# Side-chain swaps in a minibinder against a Flavobacterium Crp/Fnr family regulator

The site on this Crp/Fnr family transcriptional regulator from Flavobacterium posed a mixed chemical problem. Aliphatic and aromatic side chains lay among charged and hydrogen-bonding groups, spread across helices, strands and loops. A binder had to cover the nonpolar surface without leaving polar groups buried and unpaired.

Target sequence: MTEFLEQINKYNQLTKEAEKDFLSRLKTKSFKKGEFINKEGQICKQLYFIEKGLVKQYYHHKDRLFVLRFFSENTIFTVLDSFINQMPADFLTVALEDTNLIYIDYDNVQELSKIDHSFETFLRKIFSNAALYNLKRIKEMFNNDATELYVSFAKNNPHLLQRISLGDIASYIGISQVTLSRIRAKK

Starting minibinder, with 67 residues and two helices: SREERRRERERDRRFRREVLQKLLEFDAKVLENLIEQLGESHSPEDRAFFEILEEELEEVEEMARRI

The two are predicted to dock like this:
Amino acid sequence: MTEFLEQINKYNQLTKEAEKDFLSRLKTKSFKKGEFINKEGQICKQLYFIEKGLVKQYYHHKDRLFVLRFFSENTIFTVLDSFINQMPADFLTVALEDTNLIYIDYDNVQELSKIDHSFETFLRKIFSNAALYNLKRIKEMFNNDATELYVSFAKNNPHLLQRISLGDIASYIGISQVTLSRIRAKK
Amino acid sequence: SREERRRERERDRRFRREVLQKLLEFDAKVLENLIEQLGESHSPEDRAFFEILEEELEEVEEMARRI
């Protein structure tokens, strides 16, 4: 649970009182590989931290999957659109491995934000960073070919390559698995 | 075959283009909500974030017009 707080403090340092209050509101939940953390159309009411495991967020585009993001140990995540607006999610969130999560419920997040400006500032920074990160990914997909996208993924995520199926990597890049296999074979 | 590989690349390009449109719409909604929330604050830090988010939203909108 202290790792969750350490990640928050990287965005914005909380007061000692806010840290204690935050820790008192935390819950834990475990998911088996393949279990949904948040289904399409479900409103996401949690801000999560990954103690152990691996998660993907994706949606069905016709007969294919597109993976928006992977999340691994020591990351804070949520279903961004759904959590911020309390609207049904456009994306599914699923465990790729047995996953142990720490979380805080939306109502508790809102209460802490009203009580403590340092926590409210943390929320603004992490949500803004997530939106900017999504835009960076959009720009990369717009400006780069499949080979460049794979090379970038492998460079930025060397410890995930062995944990993520070839099909999911292909779905993240936006190409078929056959095409990805050909790209990898040339390396 | 050469024809099969060409059709596969075309399918991939179409898939990525359609996905990019959805992601741009998604990210624009998120940015708009964050901007609205920050517009109620007067802190210098919030103003810096506001400017960054406004620039990013303009870029998202420009990319959406190009797709």
């Amino acid at each position: 649970m202290t790792e969750f707080l350490e990640q928050i403090n990287k965005y914005n340092q909380l007061t000692k009182e806010a840290e204690k209050d935050f820790l008192s509101r935390l819950k834990t939940k475990s998911f088996k590989k393949g279990e949904f953390i948040n289904k399409e159309g479900q409103i996401c009411k949690q801000l999560y931290f990954i103690e152990k495991g691996l998660v993907k967020q994706y949606y069905h585009h016709k007969d294919r999957l597109f993976v928006l993001r992977f999340f691994s140990e020591n990351t804070i995540f949520t279903v961004l659109d759904s959590f911020i607006n309390q609207m049904p999610a456009d994306f599914l969130t699923v465990a790729l491995e047995d996953t142990n999560l720490i979380y805080i419920d939306y109502d508790n997040v809102q209460e802490l934000s009203k009580i403590d400006h340092s926590f409210e500032t943390f929320l603004r920074k992490i949500f803004s960073n997530a939106a900017l990160y999504n835009l960076k990914r959009i720009k990369e997909m717009f400006n780069n070919d499949a080979t460049e996208l794979y090379v970038s993924f492998a460079k930025n995520n060397p410890h995930l390559l062995q944990r993520i199926s070839l099909g999911d990597i292909a779905s993240y890049i936006g190409i078929s698995q056959v095409t990805l296999s050909r790209i990898r074979a040339k390396k | 075959s050469r024809e099969e590989r060409r059709r596969e690349r075309e399918r991939d390009r179409r898939f990525r283009r359609e996905v990019l449109q959805k992601l741009l719409e998604f990210d624009a909604k998120v940015l708009e909500n964050l901007i609205e929330q920050l517009g109620e604050s007067h802190s210098p830090e919030d103003r810096a974030f506001f400017e960054i988010l406004e620039e990013e939203l303009e870029e998202v909108e420009e990319m959406a017009r190009r797709i």

All structures and binding changes were predicted computationally, not measured in the lab. Each trial applied a set of swaps to the best binder so far, called the reference.

## Trial 1. E8G, L20M and L24F

In the binder's first helix, E8 hydrogen-bonded to target S176, L20 lay against target I138, M141 and F142, and L24 also met I138. With E8G, L20M and L24F, predicted affinity was retained, and the starting design remained the reference.

M20 covered the same nonpolar patch, whereas G8 had no lasting contact and F24 only grazed target I138. Methionine seemed an adequate substitute for leucine, and the E8 hydrogen bond appeared dispensable.

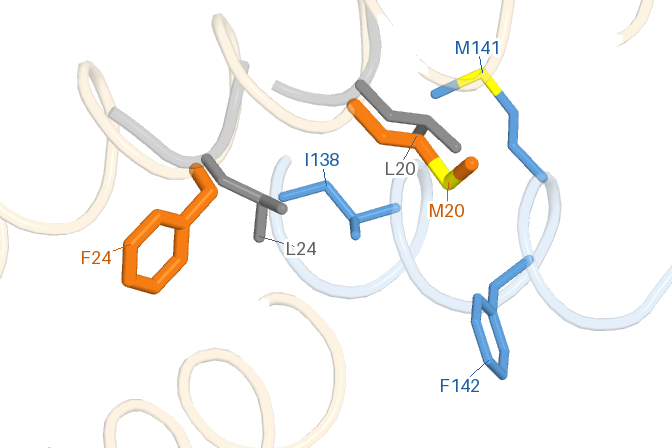
L20M and L24F beside target I138, M141 and F142, with old side chains gray, new ones orange and target residues blue. Here and below, any dashes link polar atoms that lie close in one sampled model; the description keeps to bonds found in a majority of the models.

## Trial 2. D12K, E18R and L20I

Binder D12, in the first helix, formed a salt bridge with target R64, touched I175, and hydrogen-bonded to T179 and the S176 backbone. Binder E18 engaged target H61 and K62, and L20 covered the nonpolar patch. D12K, E18R and L20I were predicted to render the binder less potent than the reference.

K12 kept a bond to target T179 but brought positive charge near R182. R18 lost the salt bridge to target K62, and I20 no longer reached target I138. Reversing charges beside a basic surface was a plausible cause, although no swap was tested alone.

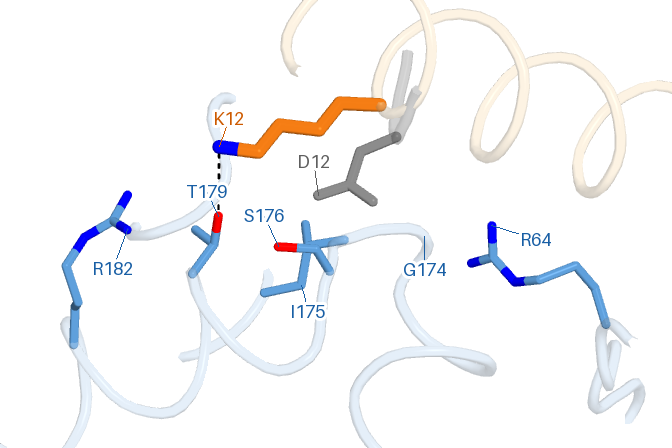
D12K with target R64, S176, T179 and R182.

## Trial 3. E18D, L38I and M63L

Binder E18 contacted target H61 and K62, and L38 rested against target R124. In the second helix, M63 met target I138, K139 and F142. Carrying E18D, L38I and M63L, the modelled complex appeared more stable, and this design became the reference.

D18 kept its hydrogen bond to target H61 but lost K62, I38 only brushed target R124, and L63 retained just target F142. Binder D27 gained contact with target N134. These mostly reduced contacts did not explain the gain.

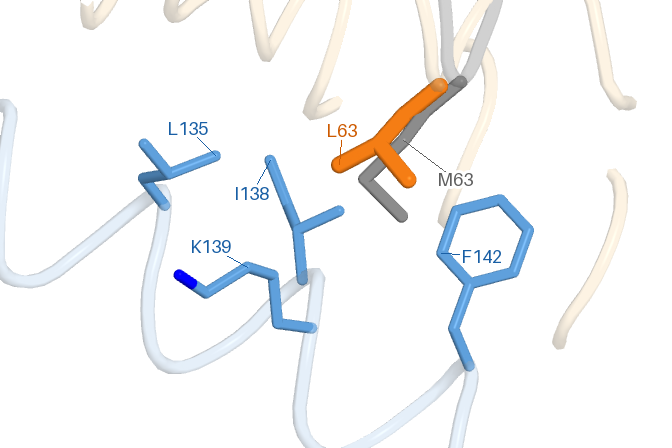
M63L with target L135, I138, K139 and F142.

## Trial 4. F15L, E45S and D46E

Binder F15 sat among target H61, R64, L65, F66 and G174. In the second helix, E45 skimmed target H117 and T121, and D46 paired with target R124. F15L, E45S and D46E were predicted to make the design bind no differently from the reference, and were not kept.

L15 met target R64, F66, I175 and S176, while S45 grazed target H117. E46 preserved the salt bridge despite approaching target E120. Conserving hydrophobicity at position 15 and charge at 46 probably sufficed.

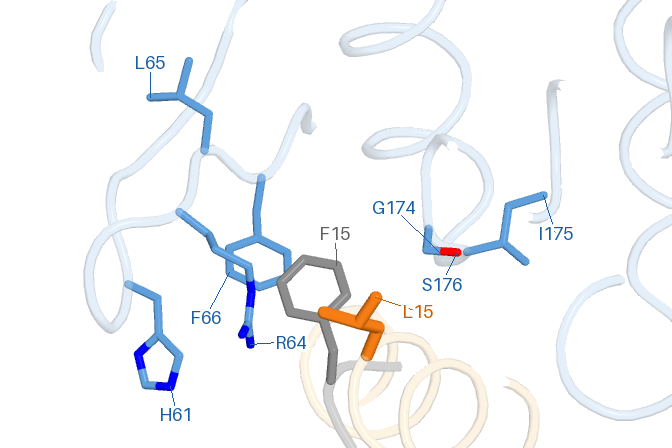
F15L with target H61, R64, F66, G174 and I175.

## Trial 5. D12A, L23V and I38W

Binder D12 bonded to target R64, S176 and T179, L23 touched target F66 and I138, and I38 brushed target R124. The computed effect of D12A, L23V and I38W on binding was unfavorable, so the reference stood.

A12 made none of the polar bonds. V23 exchanged target F66 for L68, and W38 leaned against target R124. Removing the carboxylate at position 12 offered the simplest explanation, though either other swap could have contributed.

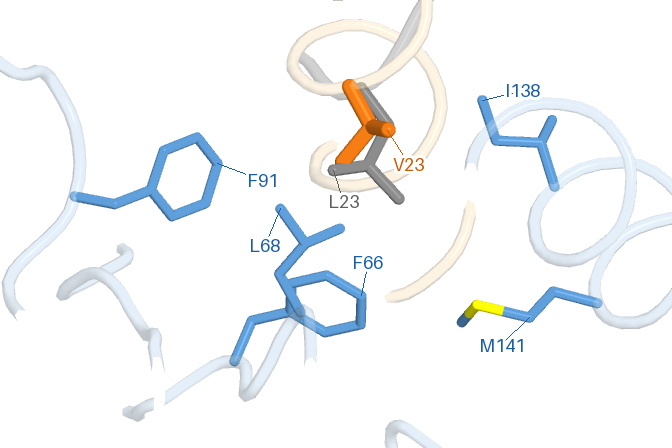
L23V with target F66, L68 and I138.

## Trial 6. L20Q, L34W and E59T

Binder L20 covered target I138, M141 and F142, and L34 met target I84 and F127. In the second helix, E59 touched target L135 and formed a salt bridge with K139. With L20Q, L34W and E59T, predicted affinity diminished versus the reference.

Q20 bonded to the backbone of target M141 but lost I138, W34 extended to target L123 and R124, and T59 lost target K139. A polar amide on nonpolar surface, the bulk of the indole or the lost K139 interaction could each have been costly.

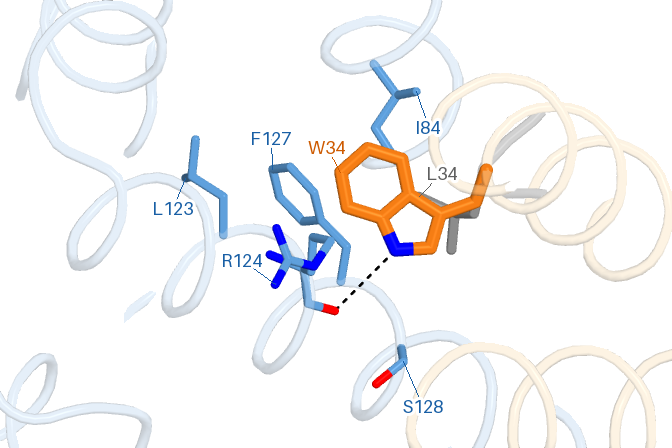
L34W with target I84, L123, R124 and F127.

## Trial 7. F26Y, N33T and E59Q

In the first helix, binder F26 lay against target D81 and F91, and N33 hydrogen-bonded to target N85. Binder E59 paired with target K139. F26Y, N33T and E59Q were predicted to render the binder more potent, and all were carried into the new reference.

Y26 kept the ring contacts and added hydrogen bonds to the side chain and backbone of target D81. T33 retained the bond to target N85 while reaching I84, and Q59 hydrogen-bonded to target K139. The tyrosine hydroxyl and fuller coverage of I84 may both have helped, but their effects were not separated.

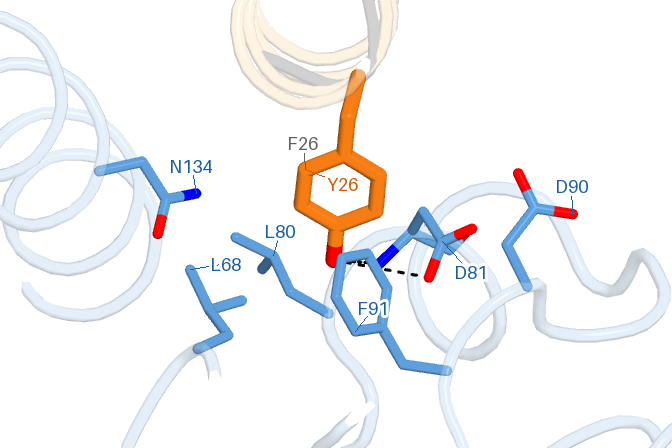
F26Y with target L80, D81 and F91.

## Trial 8. R2W, D12E and V30I

Binder R2 had no persistent contact, D12 bonded to target R64, S176 and T179, and V30 met target L80, D81 and I84. Carrying R2W, D12E and V30I, the modelled complex appeared about as stable as the reference, which was kept.

W2 stayed unengaged, and I30 reproduced the valine's contacts. E12 lost the salt bridge but still hydrogen-bonded to target S176 and T179, suggesting that either acid could serve these partners.

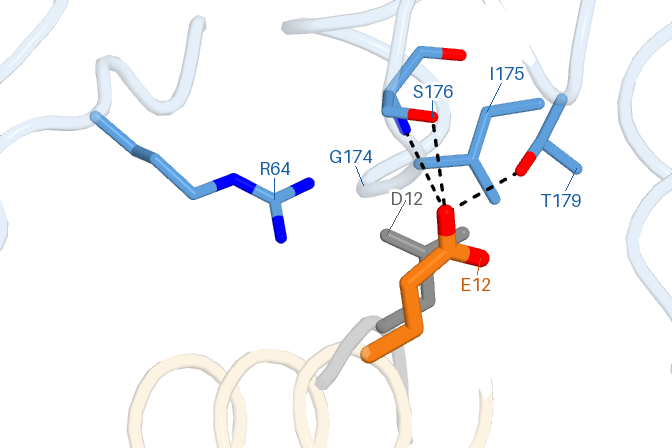
D12E with target R64, S176 and T179.

## Trial 9. Y26L, L34Y and Q37M

Binder Y26 engaged target D81 and F91, L34 met target I84 and F127, and Q37 hydrogen-bonded to the I84 backbone. Y26L, L34Y and Q37M were predicted to make the design bind far worse than the reference.

L26 retained only target F91, Y34 added target R124, and M37 made no lasting contact. The large drop may have reflected the joint loss of hydrogen bonds to target D81 and I84, compounded by a bulky aromatic ring at position 34.

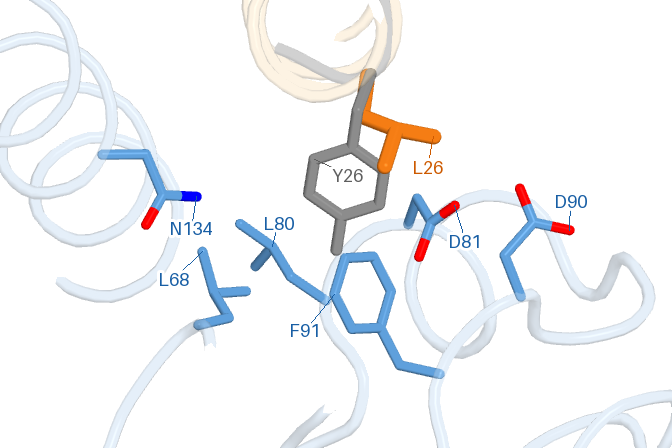
Y26L with target L80, D81 and F91.

## Trial 10. L20V, Y26G and Q59H

Binder L20 covered the nonpolar patch, Y26 engaged target D81 and F91, and Q59 contacted target L135 and K139. The computed effect of L20V, Y26G and Q59H on binding was unfavorable relative to the reference.

V20 lost target F142, G26 no longer held the target, and H59 kept the bond to target K139 but lost L135. Reduced surface coverage was the likely reason, and glycine may also have weakened the helix.

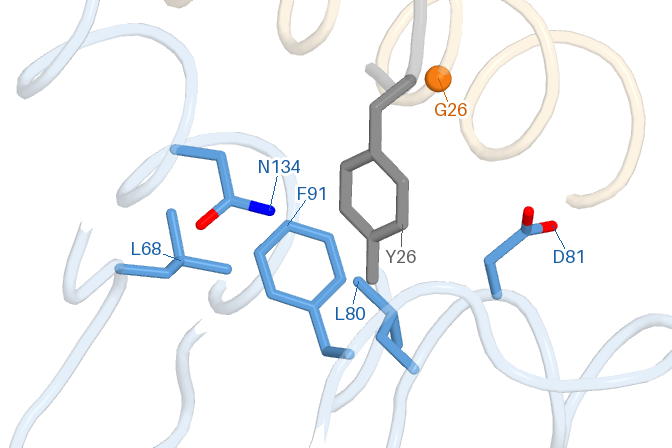
Y26G with target D81, F91 and N134.

## Trial 11. R16E, K22P and D27E

Along the first helix, binder R16 touched target M141 and bonded to the G174 backbone, K22 met target Y59 and paired with D90, and D27 contacted target A131 and N134. With R16E, K22P and D27E, predicted affinity fell below that of the reference.

E16 disengaged and P22 lost the salt bridge, while E27 kept its hydrogen bond to target N134. Proline, which lacks a backbone amide hydrogen, may have distorted the helix, and losing the arginine's contacts may have added to the cost.

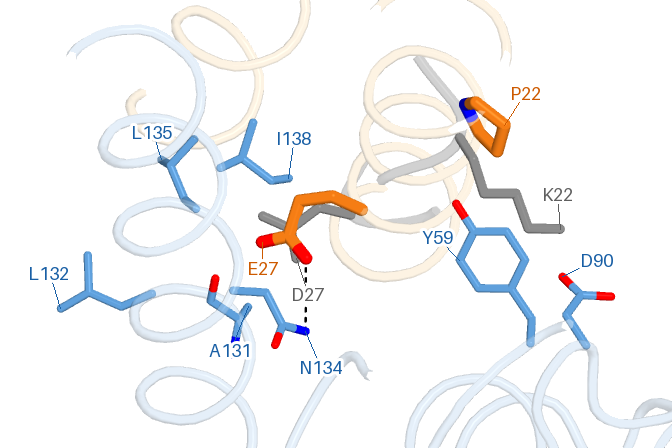
D27E and K22P with target Y59, D90, A131 and N134.

## Trial 12. E8V, Y26V and V30I

Binder E8 contacted target S176, V178 and T179, Y26 engaged target D81 and F91, and V30 met target L80, D81 and I84. E8V, Y26V and V30I were predicted to leave the binder about equally potent, and the reference was unchanged.

V8 made only glancing contact, and I30 kept the same partners. V26 touched both target D81 and F91 without hydrogen bonding. In this combination, neither ring nor hydroxyl seemed necessary at position 26.

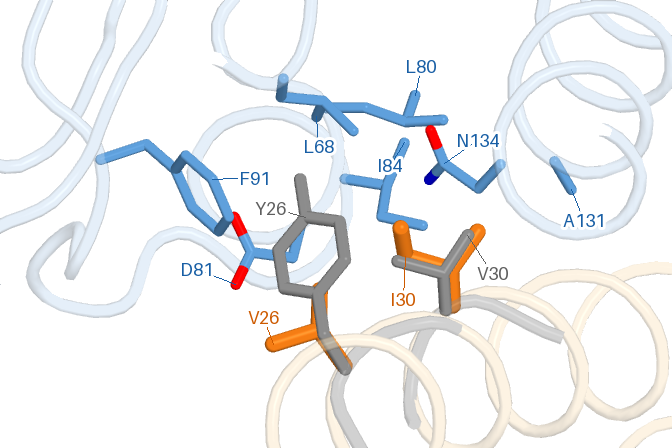
V30I and Y26V with target L80, D81, I84 and F91.

## Trial 13. D12L, Y26F and D46K

Binder D12 bonded to target R64, S176 and T179, Y26 to target D81, and D46 to target R124. Carrying D12L, Y26F and D46K, the modelled complex appeared less stable than the reference.

L12 merely grazed target G174, F26 touched target L68, D81 and F91 without hydrogen bonds, and K46 placed positive charge beside target R124. Because the hydroxyl had been dispensable in trial 12, loss of the acids was the likelier cause.

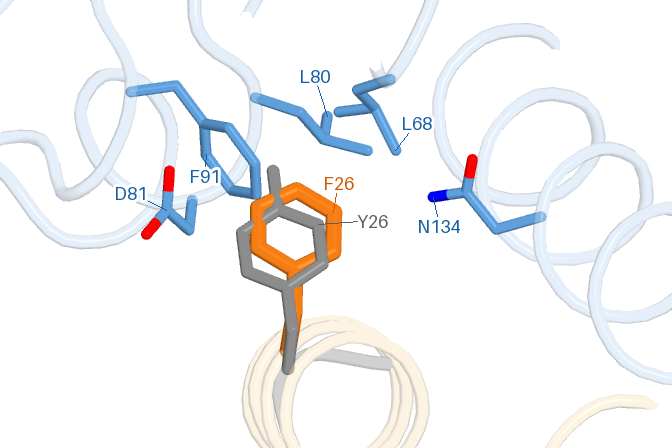
Y26F with target L68, D81 and F91.

## Trial 14. R11Q, K22A and L63Y

Binder R11 skimmed target R64, K22 contacted target Y59 and D90, and L63 touched target F142. R11Q, K22A and L63Y were predicted to make the design bind no differently, so the reference stood.

Q11 and A22 had no persistent contacts, while Y63 spread over target L135, I138, K139 and F142. The K22 salt bridge seemed dispensable unless the tyrosine compensated, pointing more toward proline or R16E as the problem in trial 11.

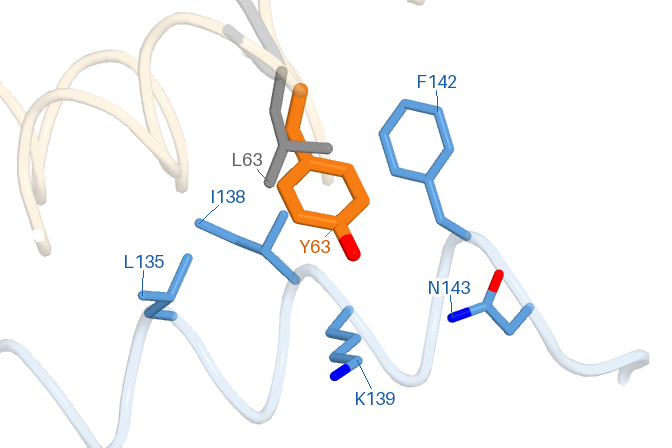
L63Y with target L135, I138, K139 and F142.

## Trial 15. E8T, L23M and E56V

Binder E8 bonded to target S176 and T179, L23 met target F66 and I138, and second-helix E56 lay against target L132 and L135. The computed effect of E8T, L23M and E56V on binding was essentially null, and the reference was kept.

M23 additionally reached target L68, R137 and M141. T8 made only faint contact, V56 lost target L135, and binder Y26 lost its hydrogen bonds to target D81. These changes may have cancelled, or each may have mattered little.

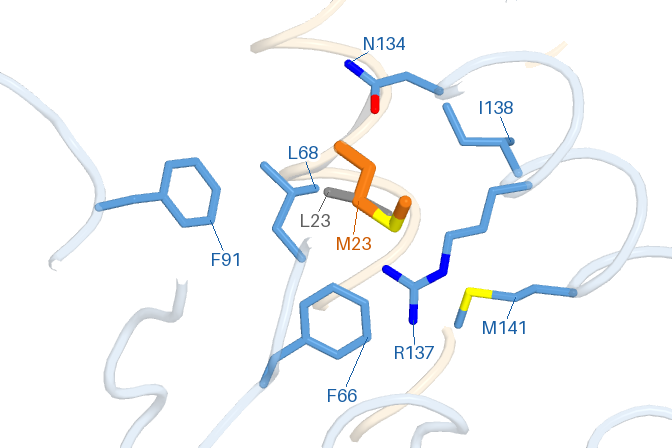
L23M with target F66, L68, R137, I138 and M141.

## Trial 16. K22M, E56S and L63V

Binder K22 contacted target Y59 and D90, E56 met target L132 and L135, and L63 touched target F142. With K22M, E56S and L63V, predicted affinity was retained, and the reference did not change.

M22 shifted to target F66 and F91, S56 only brushed its former partners, and V63 met target I138 and F142. These positions appeared to tolerate varied side chains.

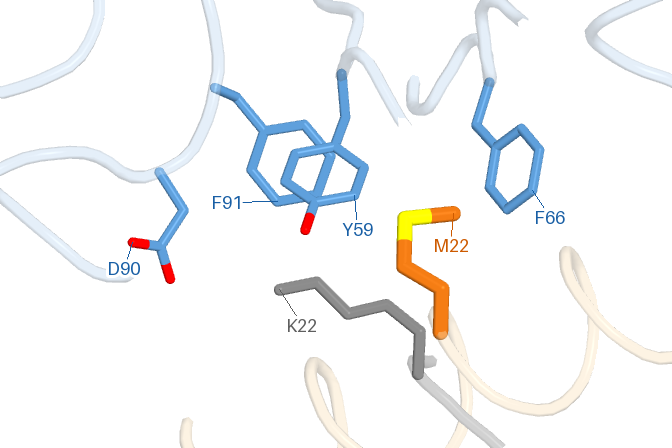
K22M with target Y59, F66, D90 and F91.

## Final design and preferences of the site

The best design came from trial 7 and carried E18D, F26Y, N33T, L38I, E59Q and M63L. It was predicted to bind better than the start, and its interface was modelled with confidence.

Final sequence: SREERRRERERDRRFRRDVLQKLLEYDAKVLETLIEQIGESHSPEDRAFFEILEEELEQVEELARRI

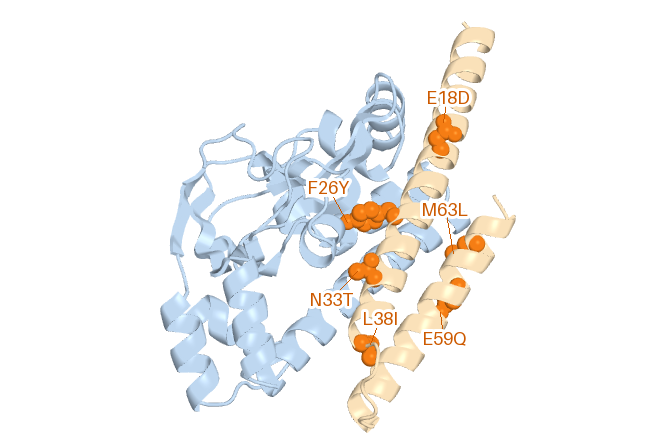
The final complex, with the target pale blue, the binder pale orange and side chains that differ from the start as orange spheres.

Because swaps always came in groups, preferences at single positions remained inferences. The predictions favored a nonpolar face on the binder's first helix: leucine or methionine at 20 against target I138, M141 and F142, either of these at 23 against target F66 and I138, valine or isoleucine at 30 near target L80, and leucine at 34 against target I84 and F127. At 26 they favored contact with both target D81 and F91, supplied by tyrosine in the best design and comparably by valine.

Around this face, they favored an acid at binder position 12 for target S176 and T179, and another at 46 for target R124. The best design also used neutral hydrogen-bonding side chains at 33, 37 and 59, facing target N85, the I84 backbone and K139, respectively. Binder positions 8, 22, 56 and 63 accepted several substitutes, although only nonpolar or aromatic ones were tried at 63.

The predictions disfavored designs that removed the acid at 12, placed positive charge near target R124 or R182, or put proline or glycine in the middle of the first helix. They likewise disfavored those with a polar or β-branched residue at 20, or a large aromatic residue at 34.